Target, a fungal N-terminal domain-containing protein from Sordariales: MEIAAAVIGVADVAVRTSSKLWALSAAWRDAPLDLHSLRDDLTRTERFFGEIRQSLDRISLTQPGSMCDIFMLGSDLHELIDEGSLALRRVEAIVDGFSAIKYADTKAHSDKIREMGSRRKLLWLRQSRKVARLRQELAHIKSSICRILIVQNV

Starting binder: DIRRYYRRVARRALSLLDRPDALSSAAEQRELARSARAFKRRVERRERRARRRRRSSRRDRRLVRRLNILRIAVTVAADDFDDRRRRR

A model of the two together, with the target as the first chain:
């Protein structure tokens, strides 16, 4: 059972997804407020899994036999990390859909640029409930992981 | 005793995690952050003393591990509180 690989994986997805959200937020003039909220949530999520990754690296270097004491050998923590990775990949897929929306540079088409901006906002609104659900999922996953880690280290 | 201190701060963090919709005051957030920093300082001092003695016990390594886990959990709890305040 390779929980260390799962932690590395979720940390990598969090970095990648957070980076894409920052790029989208910077490129999207008049972006919806919940896009910026999602960006901020993903920044915190990246920090969270990065800290867990760093904790594993410290343990592996200084206490090789202590892995079981911190990270319970079993399915609960591994399942939560896998659920986090899946939720982050779903956020990434939404972000990829909006990052691909580009209008070819033409100086004669300012009406088309405005129409495209309005259409992108409407498309985002269709994703709003999914985004809210994914944010709640990530918050629950982070809290559940923290609870397990604290309880296992009393 | 640093184990009692760890347990007290850990219990506070668990309480905040158990109430994901409860809003903690700014004073409670500052106190939790202050407690976490004080705990971190105590562990760092203990590590420096142990290093001077050229040994690192299993107890000391376990304490550093507990510090890092507690810091992560406190950060999540504090971030959740700040996020809820901004949405008001």
């Amino acid at each position: 059972m390779e929980i260390a690989a799962a932690v590395i994986g979720v940390a990598d997805v969090a970095v990648r997804t957070s980076s894409k959200l920052w790029a989208l937020s910077a490129a999207w003039r008049d972006a919806p407020l919940d896009l910026h909220s999602l960006r901020d949530d993903l920044t915190r999520t990246e920090r969270f899994f990065g800290e867990i990754r760093q904790s594993l690296d410290r343990i592996s270097l200084t206490q090789p036999g202590s892995m079981c004491d911190i990270f319970m050998l079993g399915s609960d923590l591994h399942e939560l990390i896998d659920e986090g990775s899946l939720a982050l990949r779903r956020v990434e897929a939404i972000v990829d859909g909006f990052s691909a929306i580009k209008y070819a540079d033409t100086k004669a088409h300012s009406d088309k640029i405005r129409e495209m901006g309005s259409r992108r906002k409407l498309l985002w609104l269709r994703q709003s409930r999914k985004v809210a659900r994914l944010r709640q999922e990530l918050a629950h996953i982070k809290s559940s992981i923290c609870r397990i880690l604290i309880v296992q280290n009393v | 005793d640093i184990r009692r201190y760890y347990r007290r701060v850990a219990r506070r963090a668990l309480s905040l995690l158990d109430r994901p919709d409860a809003l903690s005051s700014a004073a409670e957030q500052r106190e939790l952050a202050r407690s976490a920093r004080a705990f971190k300082r105590r562990v760092e001092r203990r590590e420096r003393r142990a290093r001077r003695r050229r040994r690192s016990s299993r107890r000391d390594r376990r304490l550093v591990r507990r510090l890092n886990i507690l810091r992560i959990a406190v950060t999540v709890a504090a971030d959740d509180f700040d996020d809820r305040r901004r949405r008001r």

Every structure and binding effect described here is predicted by computation, not measured.

## Variant 1

Q: What does A73I+D83N do on the binder's third helix?

A: It ranks lower than the starting design, which remains the parent. Ala73 rests against the target's Cys146 and Ile150, while Asp83 pairs with target Arg44 but lies near the like-charged Asp41. The variant has no reliable placement. Isoleucine may crowd a snug site, though the two mutations cannot be separated.

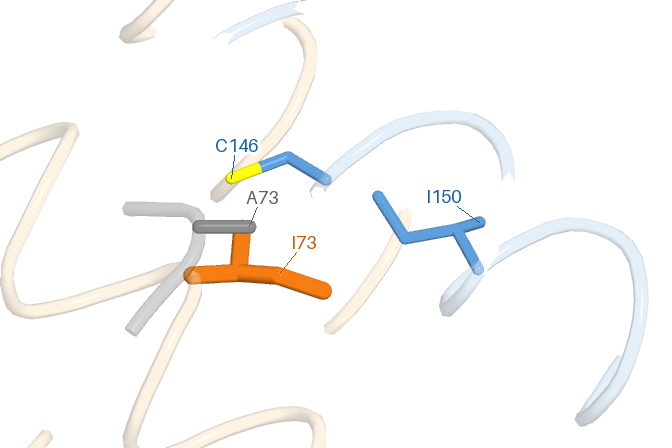
A73I beside target Cys146 and Ile150, with the old side chain gray, the new one orange and target residues blue. Each close-up shows one of several predicted models, with close polar atoms joined by dashes; the description keeps to bonds found in a majority of the models.

## Variant 2

Q: How does R66N, also on helix 3, fare?

A: It is inferior by the score. Arg66 lies against the target's Asn153 and hydrogen-bonds to its backbone. Asparagine may be too short to do the same, but the variant's position on the target is uncertain.

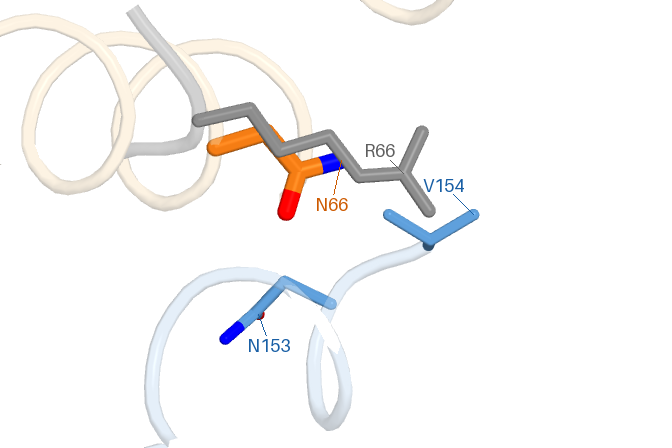
R66N near target Asn153 and Val154.

## Variant 3

Q: What follows from D18E on helix 1?

A: A weaker binder is expected. Asp18 forms a salt bridge with the target's Arg147, which Glu18 only grazes. Since the charge is unchanged, the extra methylene probably puts the carboxylate out of position.

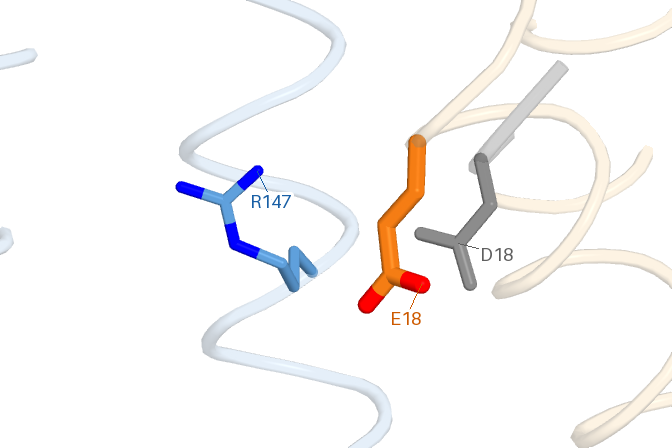
D18E with target Arg147.

## Variant 4

Q: How does R61M+R71I, on helix 3, compare with the parent?

A: It ranks far lower. In the parent, Arg61 touches the target's Gln63 and shares a backbone hydrogen bond with it. Arg71 pairs with target Glu51, despite the nearby target Arg58. Neither replacement can form a salt bridge, which may matter, but no dependable arrangement emerges and either could be responsible.

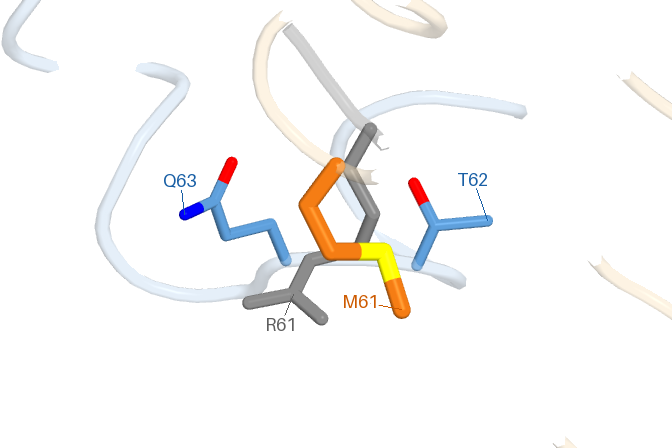
R61M near target Thr62 and Gln63.

## Variant 5

Q: And R61E on its own?

A: This variant is inferior by the score. Glu61 merely brushes the target's Thr62 and Gln63, without the earlier hydrogen bond, although binder Leu14 gains contact with target Val151. Arginine's length may help hold this end of the helix against the target.

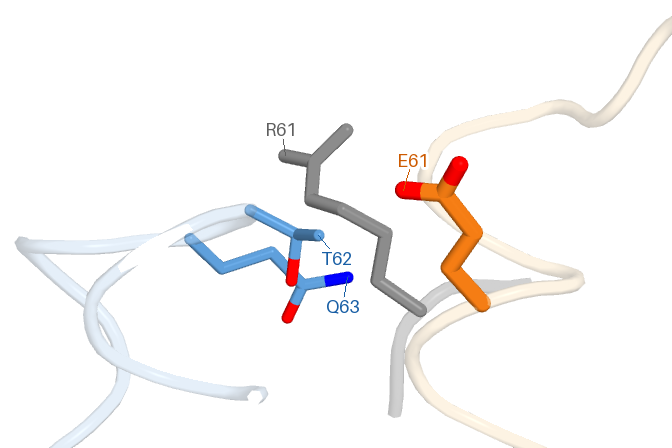
R61E beside target Thr62 and Gln63.

## Variant 6

Q: What happens with E31R+R65K, on helices 2 and 3?

A: The pair ranks higher and becomes the parent. Position 31 makes no lasting target contact before or after. Lys65 keeps Arg65's packing against target Ile59 but gives up target Ile70 and the hydrogen bond to Gln63. Binder Arg66 also stops packing against Asn153. These losses do not explain the gain, and neither mutation can be credited alone.

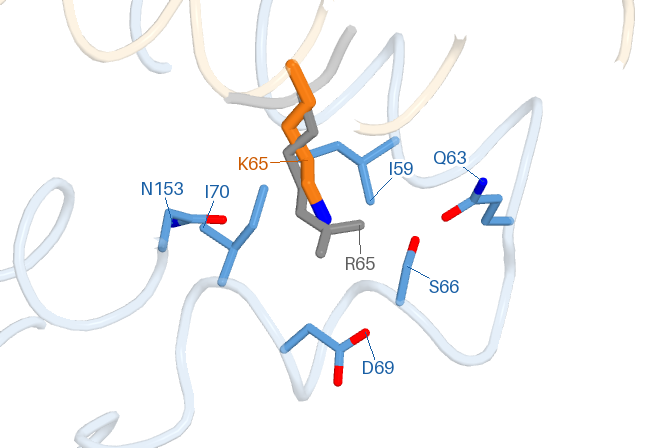
R65K among target Ile59, Gln63, Ser66, Asp69, Ile70 and Asn153.

## Variant 7

Q: What is the effect of V76D on helix 3?

A: It is expected to be a much weaker binder. Val76 nestles against the target's Phe48, Lys142 and Cys146, and with aspartate the binder finds no clear position. Burying a charge on this largely nonpolar patch probably costs more than the nearby lysine can repay.

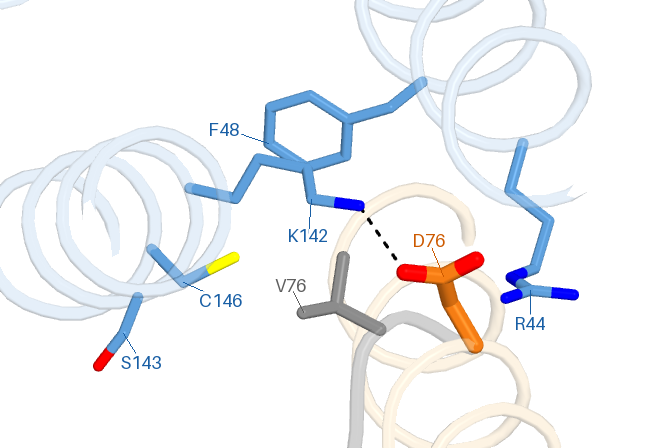
V76D among target Arg44, Phe48, Lys142, Ser143 and Cys146.

## Variant 8

Q: Where does L17K, on helix 1, rank?

A: Below the parent. Leu17 covers the target's Ser143 and Cys146 and shares a backbone hydrogen bond with Arg147, whereas Lys17 holds no stable contact. The binder shifts, pulling its Tyr6 and Leu14 off their packing partners. New contacts, including a salt bridge from binder Glu47 to target Arg58, apparently cannot make up for the loosened helix.

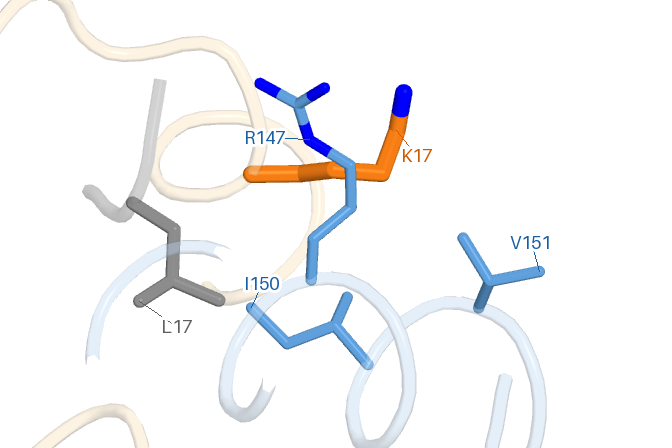
L17K near target Arg147, Ile150 and Val151, with the old binder overlaid on the new pose.

## Variant 9

Q: How does R58M+D83K do on helix 3?

A: It is inferior by the score. Binder position 58 scarcely reaches target Gln63 with either side chain. Lys83 bridges to the target's Asp41 but sits near Arg44, which was Asp83's partner, so it plausibly just trades one repulsion for another. Binder Tyr6 also loses a hydrogen bond to the backbone of Asn153. Either mutation could account for the drop.

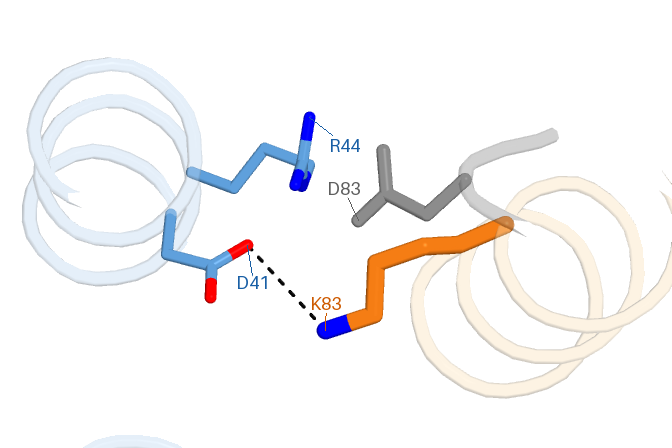
D83K with target Asp41 and Arg44.

## Variant 10

Q: What comes of K65N on helix 3?

A: It is expected to be a stronger binder and takes over as parent. Asn65 still packs against the target's Ile59 and adds hydrogen bonds to Thr62 and Gln63. Binder Arg61 and Arg62 settle against those two residues, while Tyr6 lets go of target Asn153. A short amide, able to donate and accept hydrogen bonds, seems to suit this polar helix end.

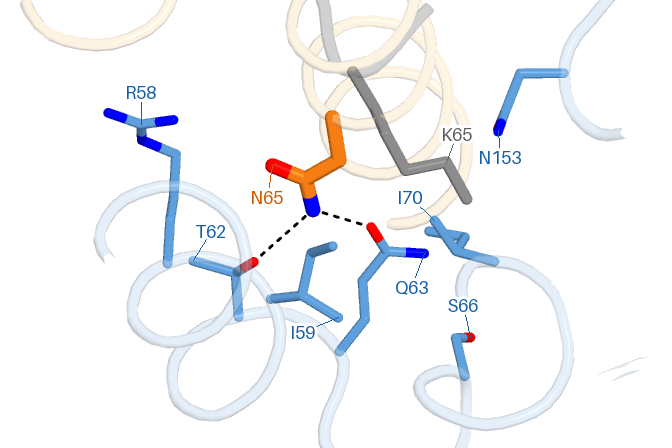
K65N among target Arg58, Ile59, Thr62, Gln63, Ser66, Ile70 and Asn153.

## Variant 11

Q: What about V43L+R53K, on helix 2 and in a loop?

A: The variant is superior by the score, and both mutations are carried forward. Neither position consistently touches the target before or after, so contacts offer no explanation. Leucine favors helices more than valine does, but a benefit to the binder's fold is only a guess.

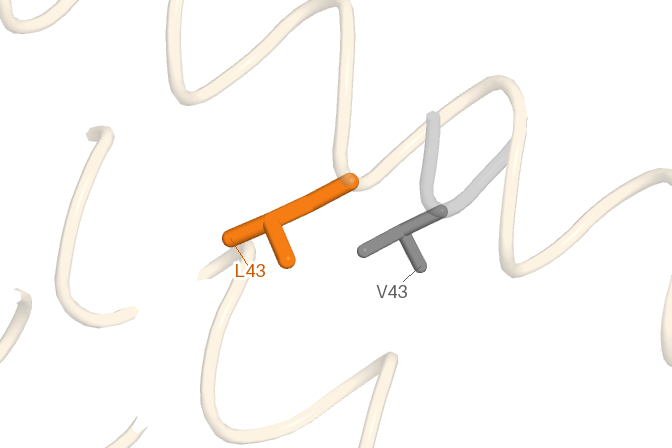
V43L, with the old binder overlaid on the new pose and no target residue close enough to draw.

## Variant 12

Q: How does I72F, on helix 3, change the ranking?

A: It ranks far lower. Phe72 meets the same target residues as Ile72: Phe48, Glu51 and Ile52. Elsewhere, binder Asn65 loses its hydrogen bond to Thr62 and Arg62 leaves Gln63 for a salt bridge with target Asp69, while Asn65 and Ala73 gain packing. The larger ring may unseat the helix, though the contacts hardly explain so large a fall.

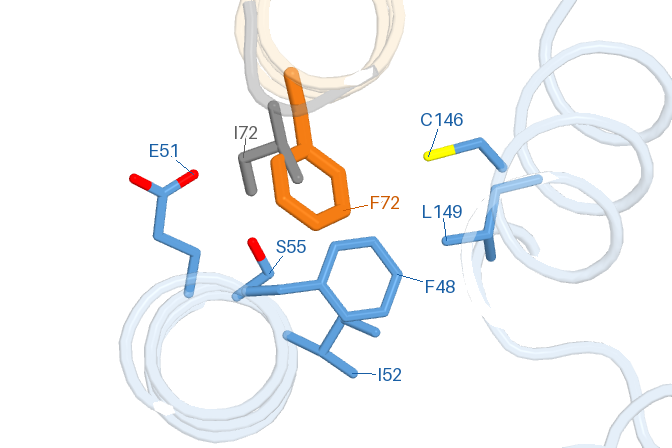
I72F among target Phe48, Glu51, Ile52, Ser55, Cys146 and Leu149.

## Variant 13

Q: What does D80N do on helix 3?

A: It ranks higher, making it the new parent. Asp80 has no regular partner on the target, whereas Asn80 hydrogen-bonds to target Ser143. The amide keeps nearly the same shape, adds a donor and drops the charge, which probably makes it easier to tuck into the interface.

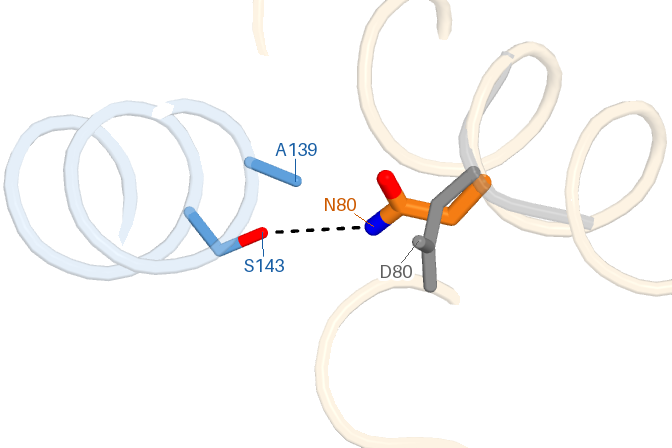
D80N near target Ala139 and Ser143.

## Variant 14

Q: How does R51S+D83N, on helices 2 and 3, compare?

A: It is about level by the score, so the parent stays. In this parent, Arg51 lies near the target's Arg58 and Asp83 near its Asp41, both like-charge pairings. Ser51 has no persistent contact, and Asn83 only skims target Asp41, Arg44 and Arg135. Those repulsions may cost little, or the two mutations may offset each other.

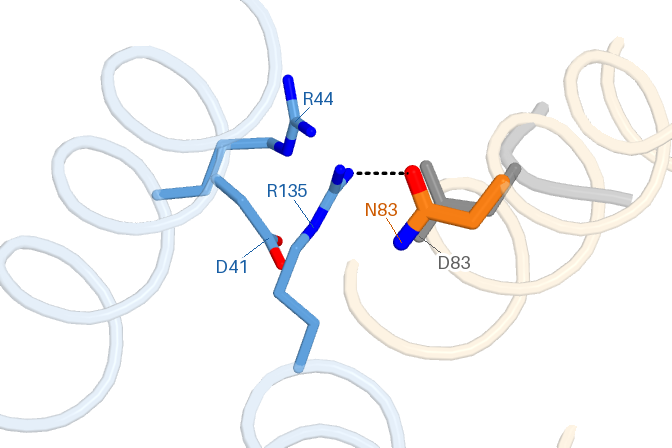
D83N near target Asp41, Arg44 and Arg135.

## Variant 15

Q: What results from A13Q+R66K, on helices 1 and 3?

A: A much weaker binder is expected. Ala13 lightly touches the target's Ile150, and Gln13 keeps no contact. Lys66 retains the hydrogen bond to the backbone of target Asn153 but loses Arg66's other bond to that residue. Binder Leu14 comes off Ile150 and Leu17 off Ser143 and Cys146, although Arg7 and Val76 gain packing. Glutamine may displace helix 1, but neither mutation is tested alone.

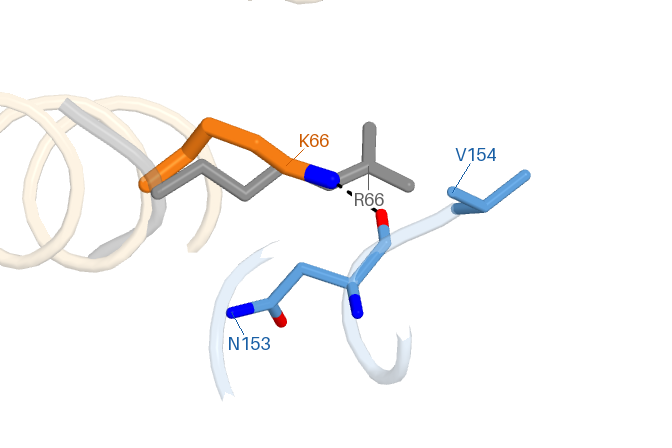
R66K beside target Asn153 and Val154.

## What the predictions favor

Variant 13 is the overall best and ranks far higher than the start. It carries E31R+V43L+R53K+R65N+D80N.

Final binder: DIRRYYRRVARRALSLLDRPDALSSAAEQRRLARSARAFKRRLERRERRARRKRRSSRRDRRLVNRLNILRIAVTVAADNFDDRRRRR

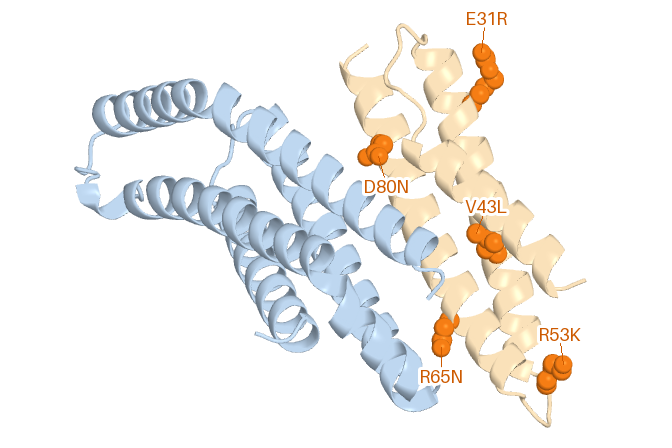
The final complex, with the target pale blue, the binder pale orange and side chains that differ from the start as orange spheres.

The predictions favor a nonpolar center with modestly sized side chains. On binder helix 3, Ile72 and Val76 cover the target's Phe48, Ala73 fits against Cys146, and Ile69 and Leu70 meet target Leu149 and Ile150. Helix 1 adds Leu14 against Arg147 and Ile150, and Leu17 against Ser143 and Cys146.

Around that center, they favor polar groups of suitable length. Binder Asn65 bonds to target Thr62 and Gln63, and Asn80 to Ser143. Arginine is the preferred residue among those tried at 61, beside Thr62, and at 66, reaching Asn153. Binder Asp18 pairs with target Arg147. Arg71 and Asp79 pair with target Glu51 and Arg44, though neither is tested alone.

They argue against lysine at binder position 17, aspartate at 76, phenylalanine at 72 and a longer acid at 18. Larger residues at 13 and 73 are also suspect, but appear only in double mutants. Removing like-charge pairings at the rim brings no clear predicted gain.